Researcher: Which surface of the target does this binder cover?

Modeller: It covers a stretch of beta sheet and neighbouring loops on a nuclear transport factor 2 family protein from Betaproteobacteria. The 73-residue minibinder lays two helices against that surface. All structures and binding outcomes here are computed, not measured.

Researcher: These are the sequences.

Target: MSTIEAAVDDLLNNRQLTAAEALDRHFGPTFRQRTNGSWDDRAAVLARAIQLRDVVEHATITVLDELAVGDRYAERHLIDLRHRDGTRTVQEVYLFAERDADGRFTRIEETAVVWRD

Starting binder: MRLYLRDMTRAERRAYKRRLYRLSRRHAYRFARFKLEATGGDLSPAAIERLARRQFRSRARHIDEVFYQLDND

Modelled complex:
């Protein structure tokens, strides 16, 4: 069963996988994600992951709240993105997720806001 | 996404800020309801509102801070 933390780790930190392999590990074939009101299909998520791998040196998630009831999952976390150019951004994220029977994500809806130190 | 905010006009940033408030408020309420369900808590509108308001207030302050700095840099 995939977790948000494991998925982000494989997508952004695990250089033993391609972005496509990381995506296949954690996200189902019909996966869609909504971030700050805009929908991305699976191909768009893959393209974004490839772009982020080029600029992010390391991503760290700190889970602040986590809730699971049946197939429904919700998480509030901080994601710390250390960039290759030495800059650093932290975002606070609320997300709501669904998984398929294989434990891979089928849908994520999230709101992310840059958080100051 | 910070790069995209910097590239927006002031009018575009205001519209995005309004959308971010609306979505953040919705998510805070959804999260509060889910948290009370998961813990067997009080599902009254008042209890949901109290928990959601706390979370949304914190998020709203961060949103205000980010957009204030962008508008004054």

Each step mutates the template, meaning the best binder so far. What does Q55S in helix 2 do?

Modeller: Computed binding is about unchanged, so the template keeps Q55. The glutamine hydrogen-bonds to target R76 and Y94, while the shorter serine reaches only Y94. The bond to R76 therefore seems dispensable.

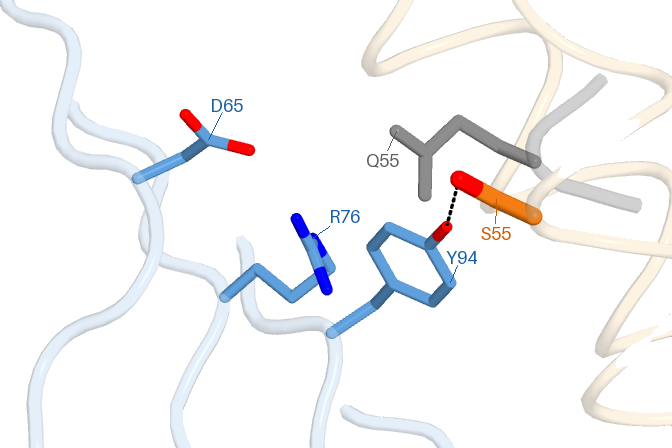
Q55S near target D65, R76 and Y94, with the old side chain gray, the new one orange and target residues blue. In every panel, a dashed line is a polar contact in that particular model; the text goes by what most predictions agree on, which may be fewer bonds.

Researcher: What about H27Y in helix 1?

Modeller: H27Y is expected to enhance affinity and joins the template. Histidine rests against target Y94, F96, E110 and T111, hydrogen-bonding to T111. Tyrosine gives up that bond but keeps those neighbours and also reaches E109, so the larger ring probably covers the sheet better. Elsewhere, binder R19 gains a hydrogen bond to the backbone of target N36, and binder R59 gains one to target T111.

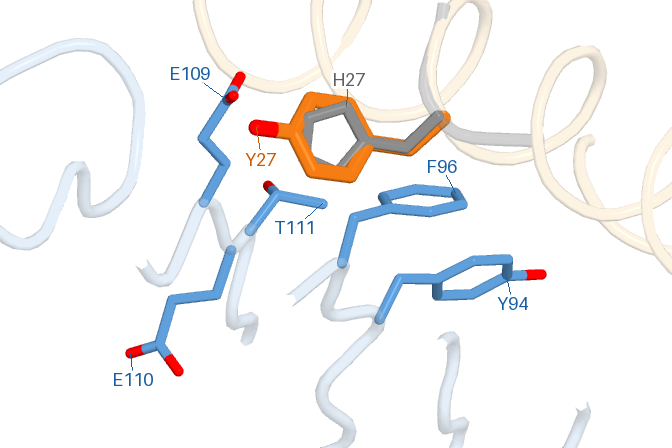
H27Y beside target Y94, F96, E109, E110 and T111.

Researcher: And R30Y in helix 1 together with I63V in helix 2?

Modeller: Computed binding goes down sharply, and neither is kept. Binder Y30 touches target F96 as arginine does, but cannot form its salt bridge with target E109. Binder V63, though smaller than isoleucine, still meets target V113. The lost charge pair is a plausible cause, but this step cannot separate the mutations.

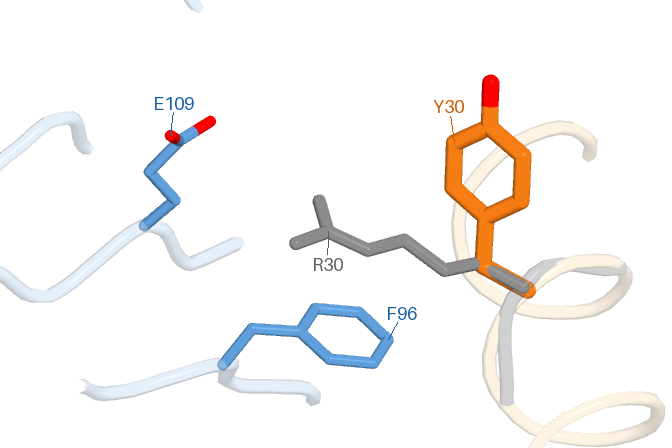
R30Y beside target F96 and E109.

Researcher: What happens with Y27N?

Modeller: It is predicted to diminish binding, so Y27 stays. Asparagine touches target F96 and hydrogen-bonds to T111, but loses the ring's contact with Y94, E109 and E110. Binder R59 also loses a hydrogen bond to target T111. Broad coverage appears to matter more at position 27 than a polar bond.

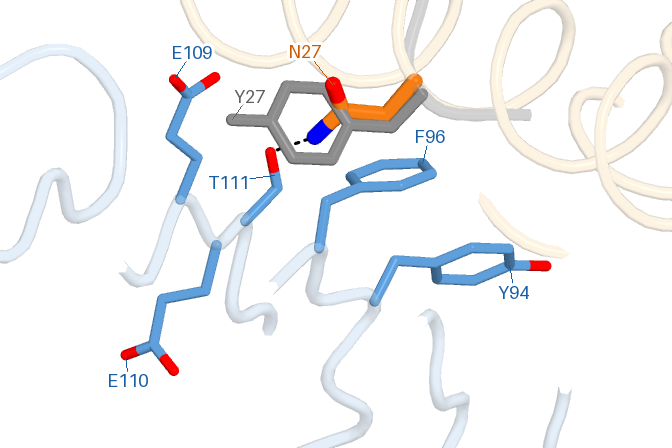
Y27N with target Y94, F96, E109, E110 and T111.

Researcher: How does R59Y in helix 2 fare?

Modeller: It is expected to reduce affinity and is dropped. Arginine forms a salt bridge with target E92 and hydrogen-bonds to its backbone. Tyrosine lies along target E92, V93 and Y94 and bonds to T111 and the A112 backbone, but lacks those polar links to E92, which may be the cost. Binder H62 also stops leaning on target W115.

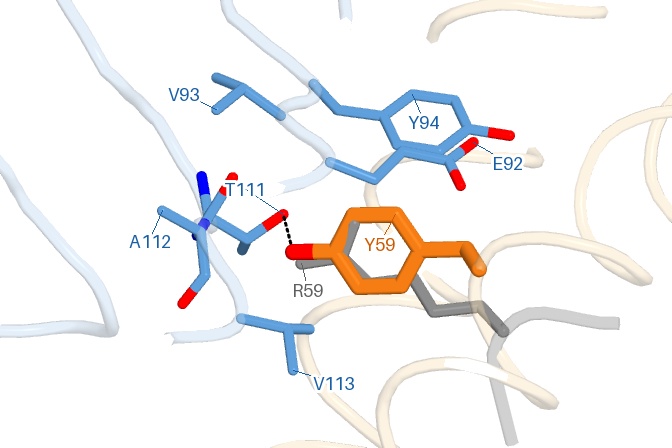
R59Y among target E92, V93, Y94, T111, A112 and V113.

Researcher: What does F31Y do in helix 1?

Modeller: Computed binding goes down steeply, so F31 remains. Phenylalanine sits among target D65, L67, A74, E75, R76, Y94 and F96. With tyrosine, the binder cannot be placed reliably, so its contacts are unknown. Perhaps this site has no room or bonding partner for the added hydroxyl.

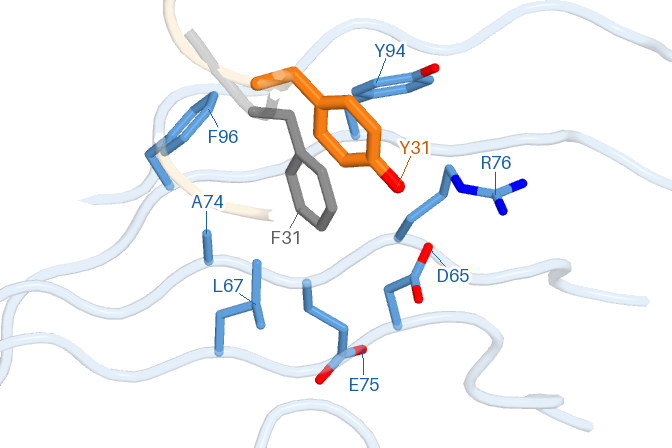
F31Y laid onto the template's pose, with target D65, L67, A74, E75, R76, Y94 and F96.

Researcher: And R59H?

Modeller: R59H is predicted to boost binding and enters the template. Histidine gives up the salt bridge and the bonds to target T111, but nestles against target E92 and Y94. It still hydrogen-bonds to the E92 backbone, and its own backbone now bonds to E92 too.

The whole binder shifts. Its Y4 meets target W115, its Y16 bonds to the target V114 backbone, and its A28 meets target Y94, while its H62 and I63 lose their packing against target W115 and V113, respectively. The benefit may come partly from this new seating.

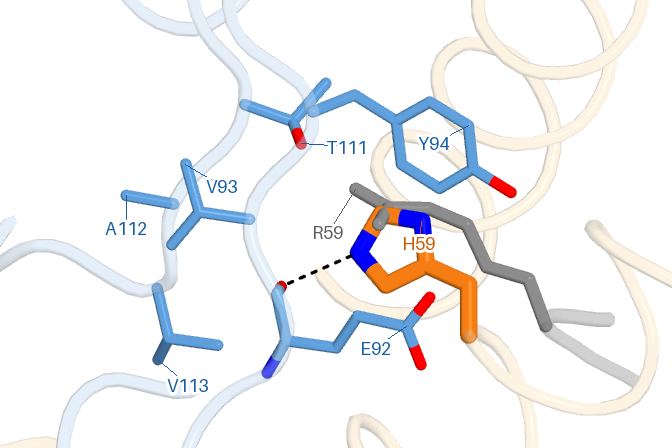
R59H among target E92, V93, Y94, T111, A112 and V113.

Researcher: What follows from H59I?

Modeller: It is expected to reduce affinity greatly, so H59 is retained. Isoleucine touches target Y94 and V113, but the hydrogen bonds to E92 vanish. The binder shifts again, gaining contacts such as a bond from its S24 to target T111, while its Y4 and Y16 lose their links to target W115 and V114. As with tyrosine, I infer that nonpolar contact cannot replace bonding to E92.

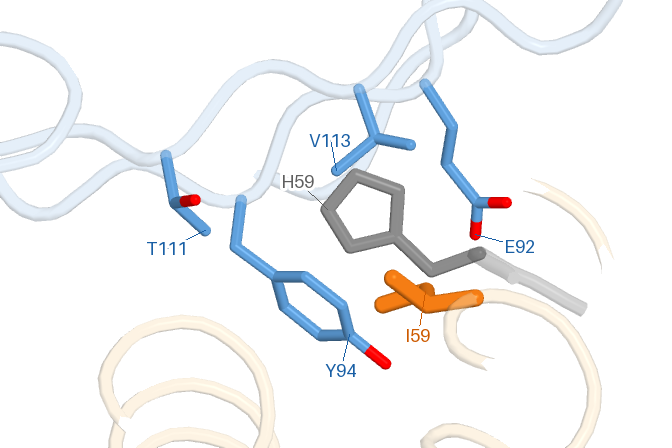
H59I with target E92, Y94, T111 and V113.

Researcher: What about F31L combined with H59E?

Modeller: The pair is predicted to diminish binding severely and is discarded. No dependable bound arrangement emerges. Leucine would remove the flat ring from the site around target L67 and F96, and glutamate would put a negative charge beside target E92. Either or both could be responsible.

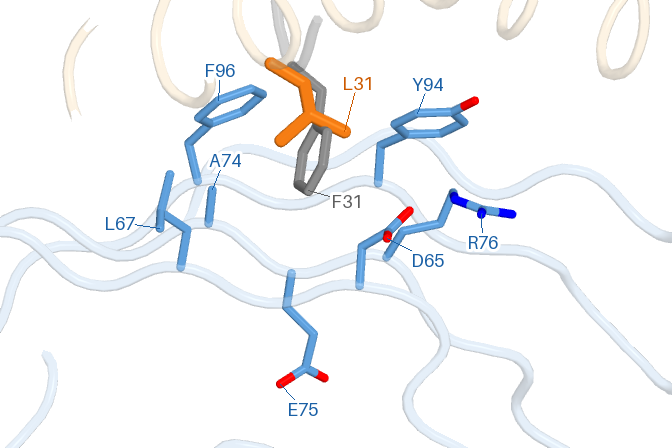
F31L with target D65, L67, A74, E75, R76, Y94 and F96.

Researcher: How about L5R in the binder's opening loop, with L20F in helix 1?

Modeller: Computed binding goes up, and both pass into the template. Binder L20 touches only target V113, whereas F20 also reaches N36, T111 and A112. Binder position 5 stays peripheral, grazing target V113 to W115 as leucine and R116 as arginine. Binder Y4 gains a backbone-to-backbone hydrogen bond with target V114 as binder Y16 loses its bond there. The broader reach of F20 is a reasonable explanation, though neither mutation is isolated.

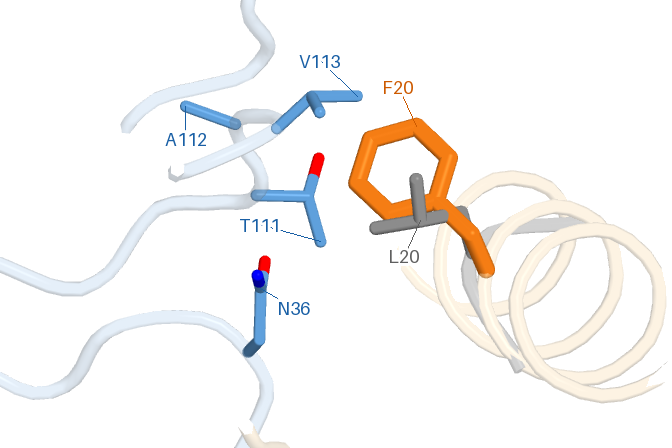
L20F beside target N36, T111, A112 and V113.

Researcher: What do A47S and Q55I, both in helix 2, do together?

Modeller: They are expected to reduce affinity substantially, and the template stands. Binder position 47 has no lasting contact with the target either way. Q55 by now only brushes target D65 and Y94, while I55 presses against Y94 and bonds to it through its own backbone. However, binder Y4 loses its bond to target V114, binder F20 leaves target T111, and binder F31 leaves target Y94.

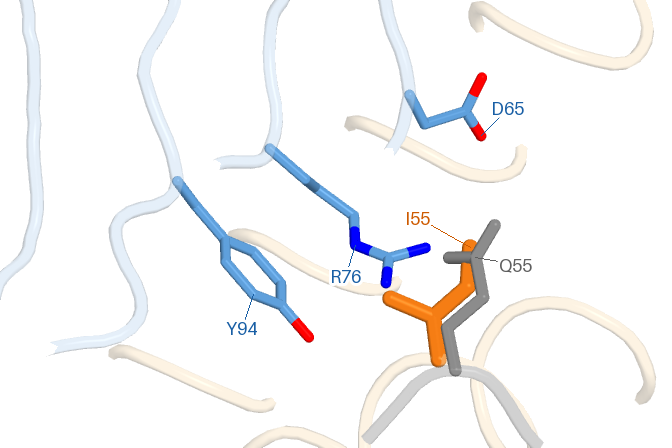
Q55I near target D65, R76 and Y94.

Researcher: And Q55I alone?

Modeller: Computed binding again goes down sharply, so it is not adopted. The same contacts with target Y94 appear, with the same losses at binder Y4, F20 and F31. Q55I is thus enough to cause the drop in this template, possibly because the branched side chain, seated this way, disturbs other contacts.

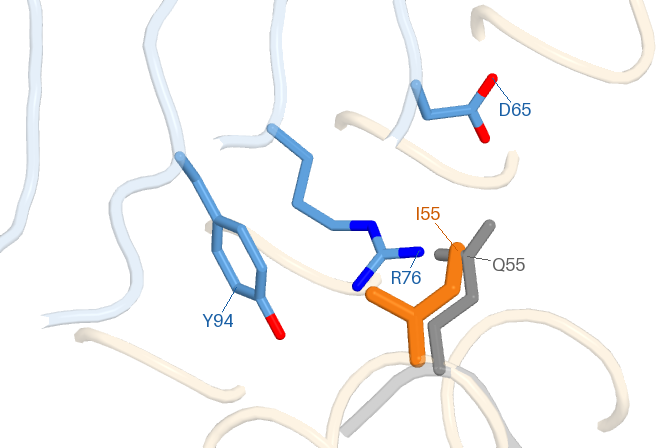
Q55I beside target D65, R76 and Y94.

Researcher: And A47S alone?

Modeller: Predicted affinity holds about level, and A47 stays. Neither alanine nor serine engages the target steadily, which fits Q55I being the damaging member of that pair.

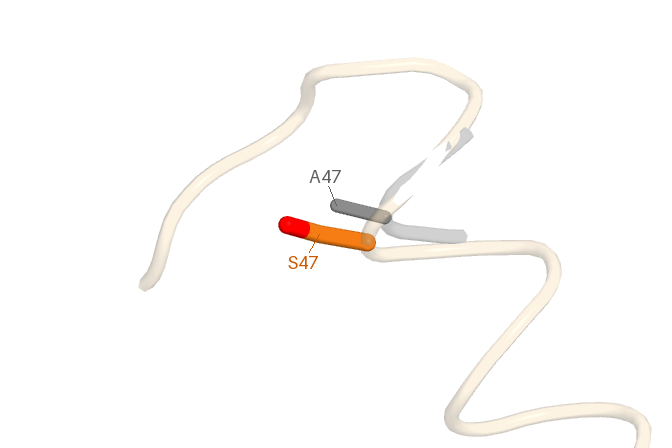
A47S, with no target residue close enough to draw.

Researcher: What does T9S do in the binder's opening loop?

Modeller: It leaves computed binding essentially unchanged and is not carried forward. Neither small polar residue makes sustained contact with the target. Binder D73 comes near the similarly charged target D117, at no evident cost.

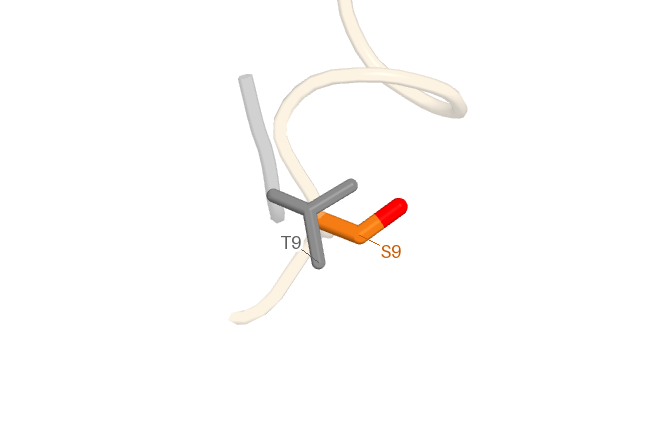
T9S, with no target residue near enough to show.

Researcher: What about F34R in the binder's helix 1?

Modeller: F34R is predicted to diminish binding greatly, so the template keeps F34. Its ring lies against target L67, V69, R72 and A74, whereas the arginine variant has no trustworthy placement. A positive charge probably suits neither this largely nonpolar patch nor target R72.

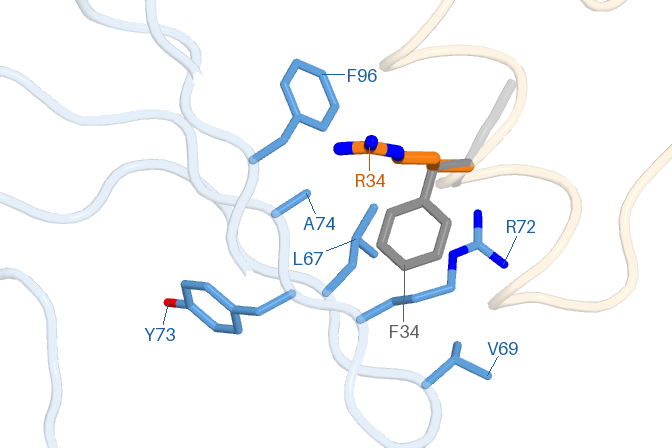
F34R laid onto the template's pose, with target L67, V69, R72, Y73, A74 and F96.

Researcher: And T9S combined with Q55I?

Modeller: Expected affinity is about the same as the template's, and neither is adopted. Binder S9 still has no steady partner, while I55 now rests against target R76 and Y94. Binder F31 again loses target Y94, and binder Y27 and V66 lose target E109 and T89, respectively, but the binder's Y4 and F20 contacts survive. That may be why the large penalty disappears, though the contacts do not explain how T9S would bring this about.

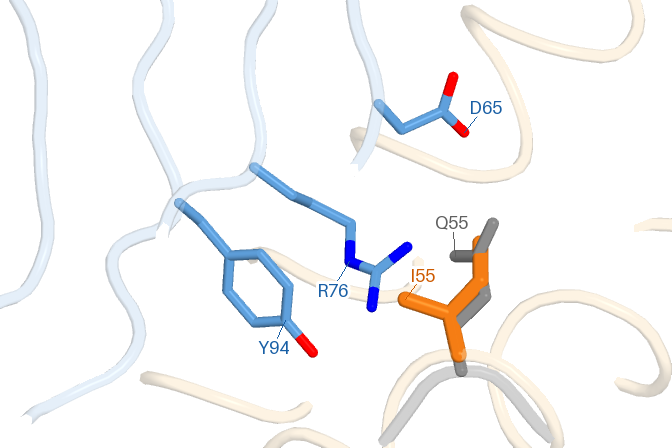
Q55I with target D65, R76 and Y94.

Researcher: Which design is best overall?

Modeller: The one carrying L5R, L20F, H27Y and R59H. It is predicted to bind far better than the starting binder, with a confidently modelled interface.

Final binder: MRLYRRDMTRAERRAYKRRFYRLSRRYAYRFARFKLEATGGDLSPAAIERLARRQFRSHARHIDEVFYQLDND

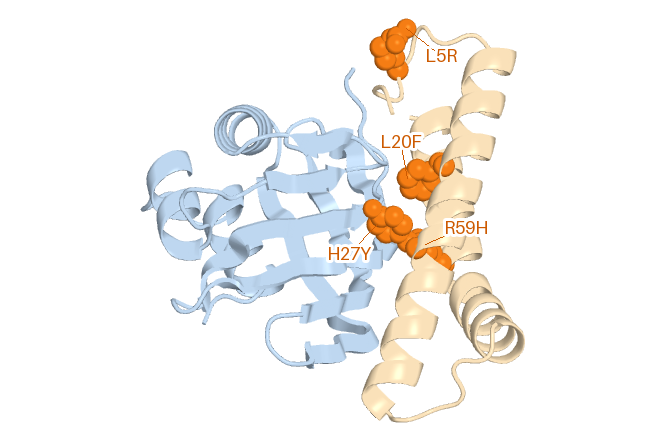
The final complex, with the target pale blue, the binder pale orange and side chains that differ from the start as orange spheres.

Researcher: So what does this target want from a binder?

Modeller: The predictions favor aromatic side chains along helix 1: Y27 over target Y94 and F96, F31 among target L67, A74 and F96, and F34 beside target V69. Binder F20 near target V113 fits this pattern, although its benefit is seen only alongside L5R. Around these rings, binder R30, K35 and E37 pair with target E109, D65 and R72, respectively, though no step isolates those salt bridges.

On helix 2, the predictions favor a residue at 59 that hydrogen-bonds to target E92, with histidine ahead of arginine. Binder positions 9 and 47 tolerate serine, as does 55 in the starting design.

They argue against a small polar residue like asparagine at binder position 27, an added hydroxyl at 31, arginine at 34, and tyrosine or isoleucine at 59. Isoleucine at 55 is a risk that depends on the rest of the sequence.